A nanobody against a helical face of Cmr5

The surface this nanobody covers is a mostly helical face of Cmr5, a CRISPR type III-B protein from a Candidatus Bathyarchaeota archaeon. Aromatic and aliphatic side chains lie there among lysines, arginines and glutamates. The effects on binding described here, like the structures, are computed estimates that only experiments could confirm.

Target sequence: MSLKKMEKSGNSKFVDPRLLSNVFQHILSRRFADAERSIDELEVKIRERGYSEFASGFICALKGIVLMYRAGEQDTFISKLDLNNASMLKRYYREFLEHSKNKLHADYDCGYFSALAEFVHFALKNVDKKG

Starting nanobody: QVQLVESGGGLVQSGDSLRLSCTASGRDIDYLFMGWYRQAPGKRRELVADIGHMVLREYADSVKGRFTISRDNTKDTVYLQMNSLKPEDTAVYYCNALDVDEDRNYWGKGTQVTVSS

Predicted structure:
Amino acid sequence: MSLKKMEKSGNSKFVDPRLLSNVFQHILSRRFADAERSIDELEVKIRERGYSEFASGFICALKGIVLMYRAGEQDTFISKLDLNNASMLKRYYREFLEHSKNKLHADYDCGYFSALAEFVHFALKNVDKKG
Amino acid sequence: QVQLVESGGGLVQSGDSLRLSCTASGRDIDYLFMGWYRQAPGKRRELVADIGHMVLREYADSVKGRFTISRDNTKDTVYLQMNSLKPEDTAVYYCNALDVDEDRNYWGKGTQVTVSS
Repeated sequence: MSLKKMEKSGNSKFVDPRLLSNVFQHILSRRFADAERSIDELEVKIRERGYSEFASGFICALKGIVLMYRAGEQDTFISKLDLNNASMLKRYYREFLEHSKNKLHADYDCGYFSALAEFVHFALKNVDKKG
Repeated sequence: QVQLVESGGGLVQSGDSLRLSCTASGRDIDYLFMGWYRQAPGKRRELVADIGHMVLREYADSVKGRFTISRDNTKDTVYLQMNSLKPEDTAVYYCNALDVDEDRNYWGKGTQVTVSS
């Protein structure tokens, strides 16, 4: 299952959007155990549809986000994100999106950066709702 | 600069379906945060649906289960599939784009959707 086929359809069923939104909402609410459960549910659904390197990278990024915020590591990239800074979030979104589309990257890395882009987009919308 | 052109509106009966299209020019839609809004007479413009680059979708509660937002990056187009239309869905529907490199929102001219009972 290649990234090209999923993007060409425009209505990819790679992941249920509601499950992904739940993961991100739990992370932003610091409900990390609930986030981990939601990621486990999402992983089960992905495996039912056929596992791929893209999917593996996507899942890895989700787990990484939870781990970094839960552990409170100060020097990780994700822990340095200011989730209330819209300009910073837009800049990271662009970077992650470009990496997710880079054909020189392995599918795993494309999946990883795609998940980061989704997270930053979700976080950005949360900032707009507060304003 | 970005230009947005909506199409697909019209007059239909309750229960019918319509598909709206919004084509962007001047920018690859991967670099636009895009969505659909609507404004009924006497009401404020409201979010109908918003779309992420791959997975995320957001819908107003009033349209969940009936409307589906989608995108086709090869055509720089975002779609709104509207099923089981109700008279309450009558409004002008607007395409919106926020450029990730700017703090500027772009709006289409809108397309009228009218649902008769």

Residues are numbered sequentially along each chain, with no antibody numbering scheme. At the start, the binder's CDR2 lies across the target's L20, F24, E118 and F122, CDR1 reaches from K101 to H121, and CDR3 sits by K90 and R94. Each variant makes one mutation in the current lead, the best design so far, and is compared with it.

V55→I, in CDR2, ranks lower. Valine nestles against the target's V15, P17, L20 and E118. Isoleucine reaches F14 and F58 as well, but the binder's H53 stops packing on target L97 and S114. The extra bulk may nudge the loop out of place.

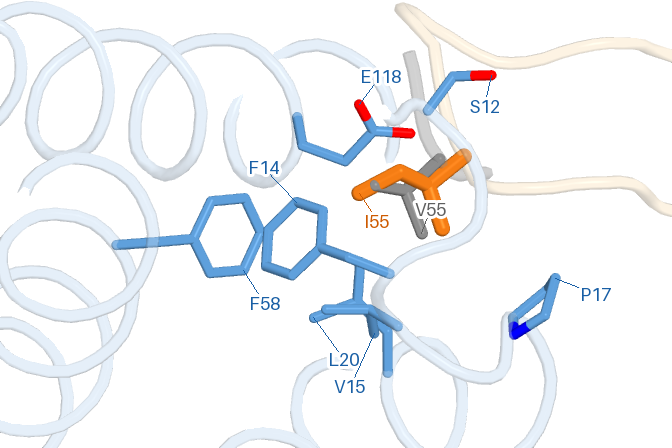
V55→I near target V15, P17 and L20, with the old side chain gray, the new one orange and target residues blue. Throughout, dashed lines are the polar contacts of just the one model drawn; the discussion ignores those that don't recur across predictions.

H53→M is a large predicted loss. This CDR2 histidine fits against the target's L97, S114, A117 and E118 and hydrogen-bonds to S114. Methionine offers neither a flat ring nor a good hydrogen-bonding group, which may be why the variant has no reliable placement.

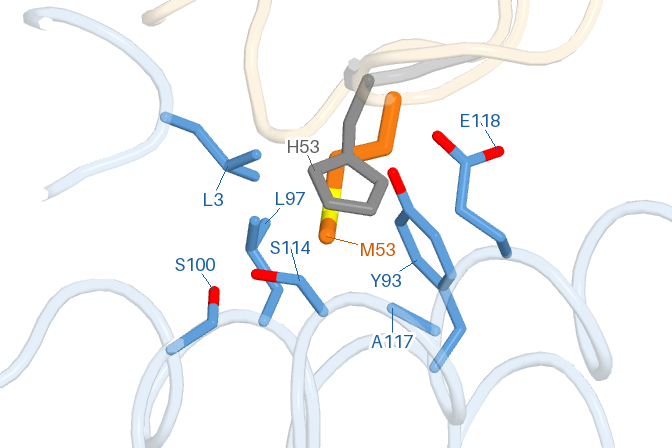
H53→M with target L97, S114, A117 and E118.

I51→T, also in CDR2, is predicted to be damaging. Both side chains only graze the target's H121, so direct contacts explain little. The binder's H53 does lose touch with target A117, suggesting that isoleucine supports the loop from behind.

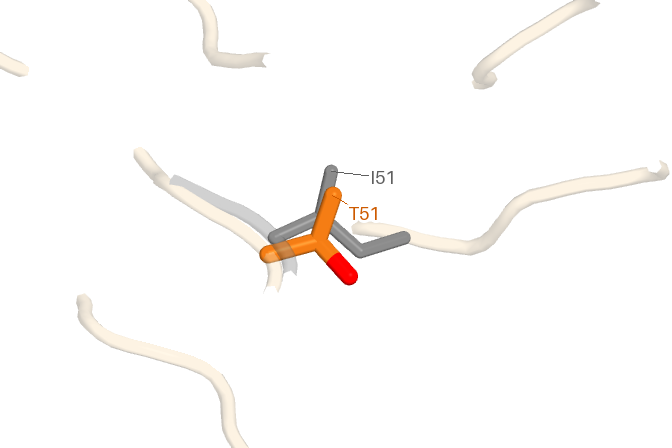
I51→T, with no target residue near enough to draw.

E58→D is predicted to be tolerated, leaving the lead unchanged. Glutamate at this end of CDR2 forms a salt bridge with the target's K129, and the shorter aspartate pairs with K125 instead. One lysine seems as good a partner as the other.

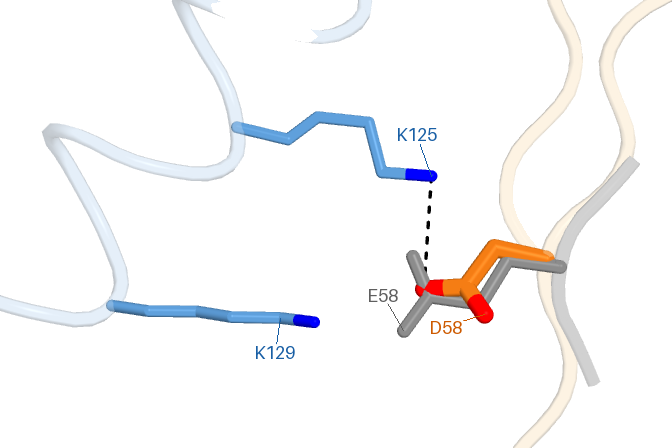
E58→D with target K125 and K129.

In CDR3, D101→G ranks lower. Aspartate rests on the target's R94 and forms a salt bridge with it, while the glycine variant's position is uncertain. Losing the charge and loosening the backbone could both contribute.

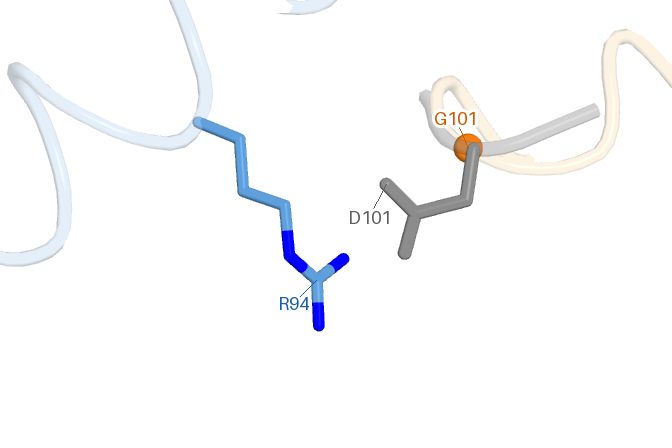
D101→G with target R94.

G52→T ranks far lower. The CDR2 glycine just brushes the target's E118 and H121, and with threonine no dependable binding arrangement emerges. A branched side chain probably lacks room here, or cannot adopt the backbone shape that glycine allows.

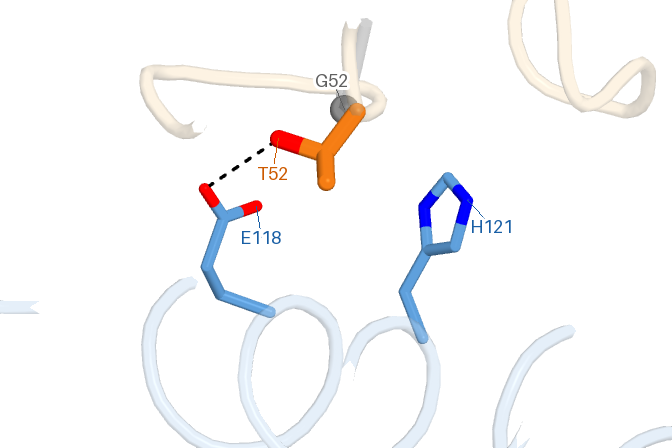
G52→T with target E118 and H121.

D28→T, in CDR1, makes no clear difference to the ranking and is not kept. Threonine gives up a salt bridge with the target's K101 and finds no lasting partner. The binder's D30 also pairs with that lysine, which may make D28 dispensable.

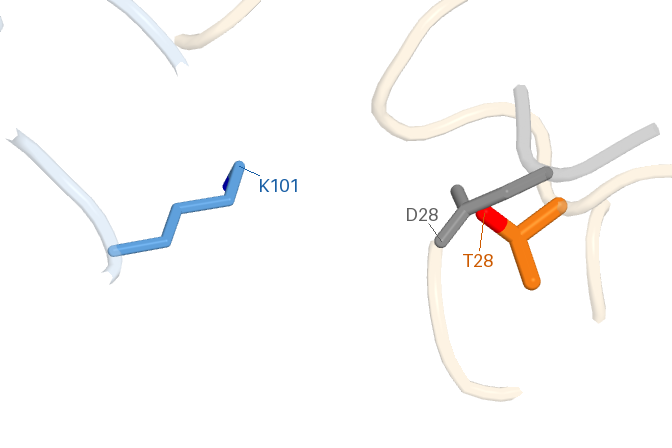
D28→T with target K101.

E102→W brings a predicted loss. This CDR3 glutamate hydrogen-bonds through its backbone to the target's K90, whereas tryptophan makes no consistent contact. The large ring appears to disturb that backbone bond without finding a surface to cover.

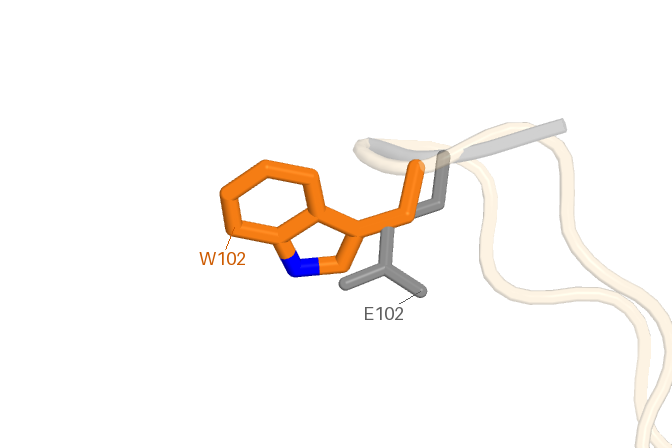
E102→W, with the old binder laid onto the new pose and no target residue near enough to draw.

L98→E, in CDR3, ranks higher and becomes the current lead. Leucine merely leans on the target's K90, but glutamate forms a salt bridge with it, and the binder's F33 and the backbone of D99 now engage that lysine too. These gains seem to outweigh the new acid's closeness to the like-charged target D128.

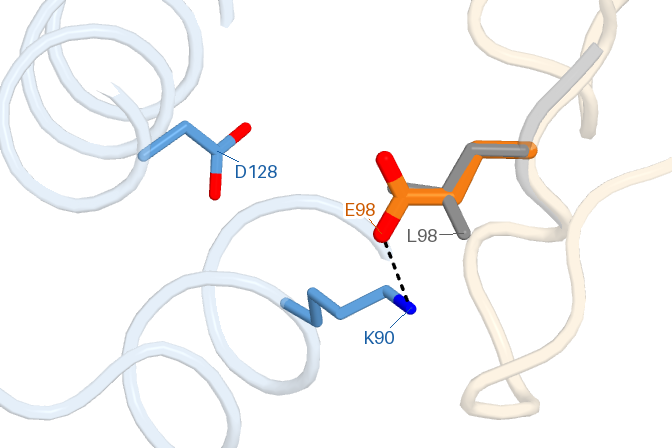
L98→E with target K90 and D128.

V100→I is predicted to be neutral and is set aside. Both side chains at this CDR3 position lie against the target's Y93 and R94. The added carbon finds no new partner, and the binder's D99 loses its backbone bond to target K90.

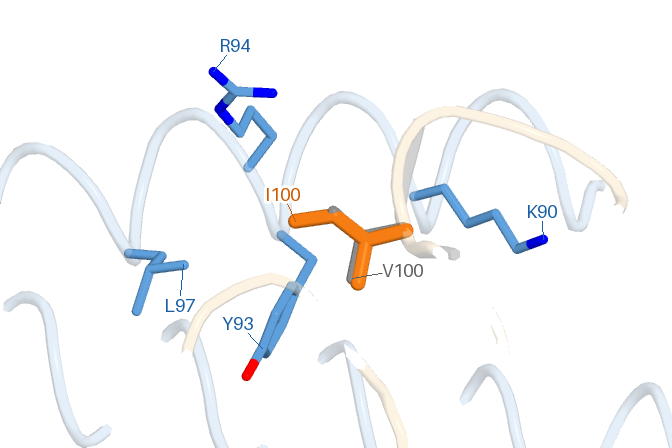
V100→I with target K90, Y93, R94 and L97.

F33→H, in CDR1, is predicted to be highly damaging. Phenylalanine sits among the target's K90, Y93, H121 and L124, and the histidine variant cannot be placed with confidence. A smaller, polar ring is probably a poor match for these ring faces and carbon chains.

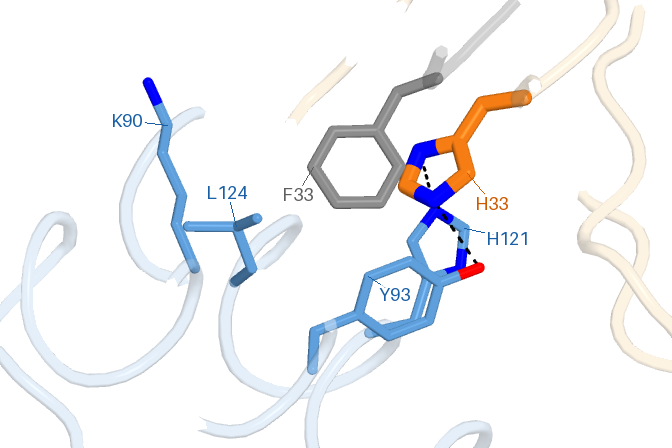
F33→H with target K90, Y93, H121 and L124.

F33→T likewise ranks far lower. Threonine is too short to span the same target residues, and the pose is again uncertain. Together, the two replacements suggest that this site needs a large nonpolar side chain.

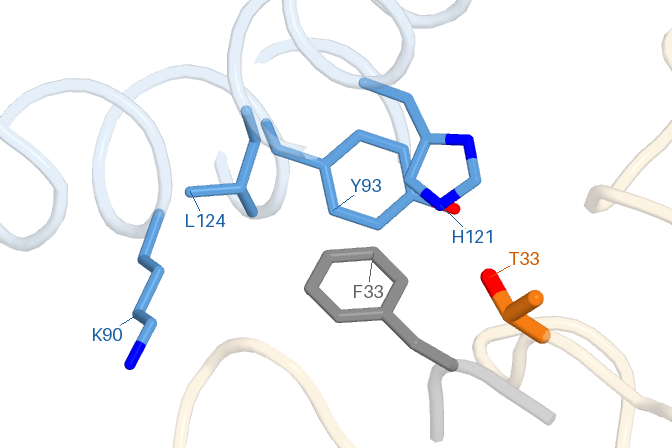
F33→T with target K90, Y93, H121 and L124.

Shortening the binder's new CDR3 acid, E98→D, gives a predicted gain and the next lead. Aspartate keeps the salt bridge to the target's K90 and remains near D128. The visible changes are in CDR2, where H53 regains target L97, R57 meets P17 again, and L56 restores a backbone hydrogen bond to E118. The shorter acid may hold the lysine while letting CDR2 settle more comfortably.

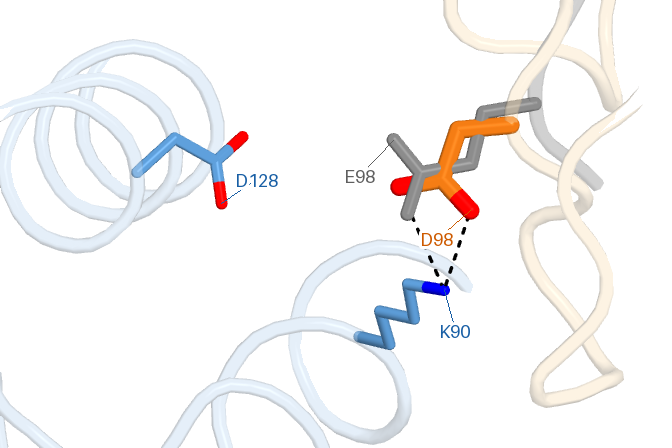
E98→D with target K90 and D128.

D98→A ranks lower. Alanine has no stable contact with the target, and the binder's F33 and D99 also let go of target K90. The binder's D103 picks up a salt bridge to that lysine, apparently without compensating. This supports the idea that the charge at position 98 matters, beyond simply being smaller than leucine.

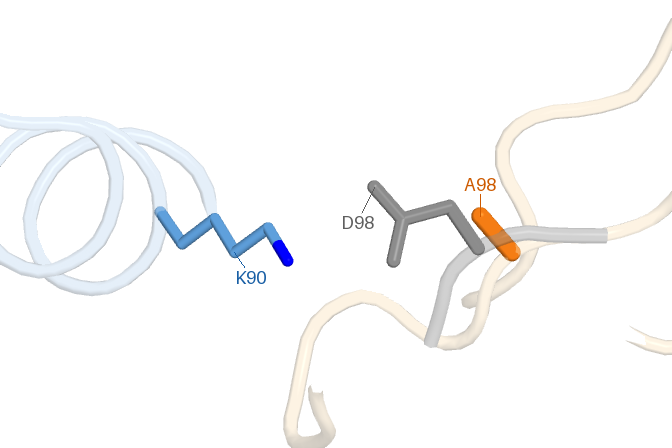
D98→A with target K90.

Back in CDR2, E58→M is predicted to be advantageous and is carried forward. It trades the salt bridge with the target's K129 for packing against F122 and K125. The binder's F33 now reaches K125 too, and Y31 gains a hydrogen bond to target K101, although D50 loses its salt bridge with K125. Since the two acids ranked alike here, covering an aromatic ring and a lysine's carbon chain seems worth more than an exposed charge pair.

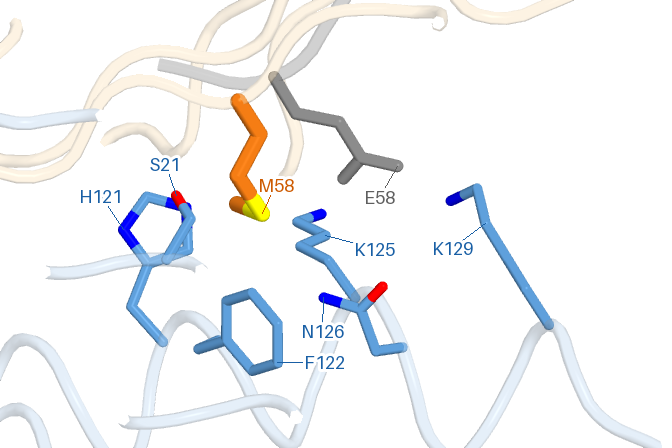
E58→M with target F122, K125 and K129.

Next door, R57→Y produces a large predicted loss. Arginine lies on the target's P17 and makes a backbone hydrogen bond to S21, and tyrosine holds neither contact. The binder's L56 also slips off target E118, and Y31 loses its bond to K101. The rigid ring may shift how the whole nanobody sits.

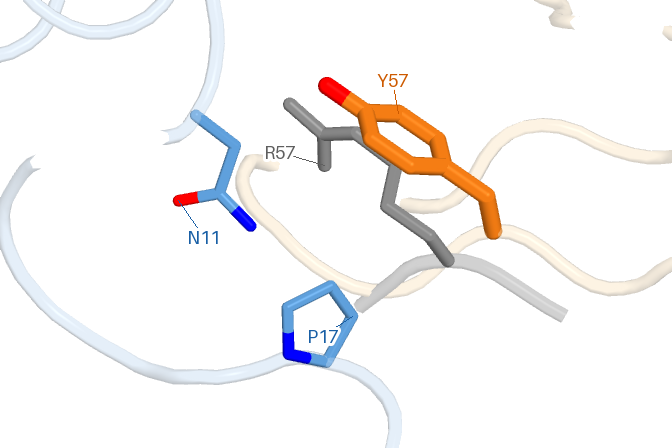
R57→Y with target N11 and P17.

R27→W, in CDR1, ranks lower. It removes a positive charge from beside the target's R94, which should ease repulsion, but tryptophan makes no persistent contact and the binder's Y31 loses its hydrogen bond to target K101. A change in loop shape is possible, though the contacts do not settle the cause.

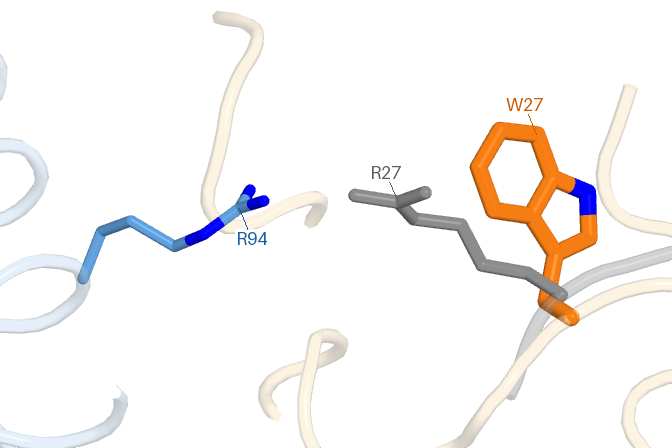
R27→W with target R94.

V55→T ranks level with the current lead, which stays. Threonine gives up packing on the target's L20 and F58, but touches F14 and adds a side-chain hydrogen bond to E118 alongside the backbone one. It is about the size of valine, so with the earlier isoleucine result this suggests that size matters more here than polarity.

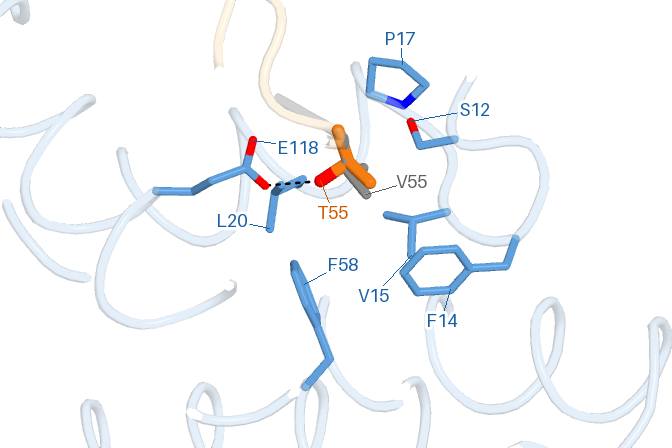
V55→T with target F14, V15, L20, F58 and E118.

The best design overall carries two mutations, E58→M and L98→D, the latter reached by way of glutamate. It ranks far higher than the starting nanobody, and its interface is predicted with confidence.

Final nanobody: QVQLVESGGGLVQSGDSLRLSCTASGRDIDYLFMGWYRQAPGKRRELVADIGHMVLRMYADSVKGRFTISRDNTKDTVYLQMNSLKPEDTAVYYCNADDVDEDRNYWGKGTQVTVSS

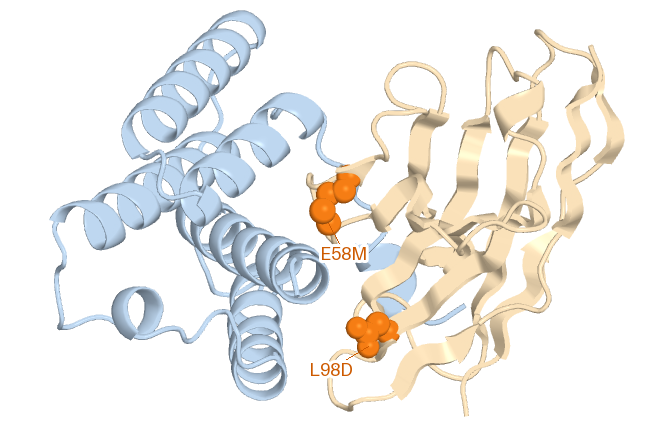
The final complex, with the target pale blue, the binder pale orange and the side chains that differ from the start as orange spheres.

The predictions favor a binder that keeps a snug core against this target. That means a large nonpolar ring at binder position 33, among the target's Y93, H121 and L124, and a CDR2 that retains I51, G52, H53 and R57. The backbone of binder residues 54 to 56 hydrogen-bonds to target E118, with a compact valine or threonine preferred at 55. At binder position 58, methionine covering target F122 and K125 is favored over either acid.

Charge is predicted to help at particular spots. The target's K90 is best met by a short acid at binder position 98, which in the final model also pairs with K125, and the target's R94 by the binder's D101. The salt bridge from binder position 28 appears optional. The predictions argue against added bulk at binder positions 52 and 55, smaller polar residues at 33 and 51, and aromatic replacements at 27, 57 and 102, where the new rings find nothing on the target to rest against.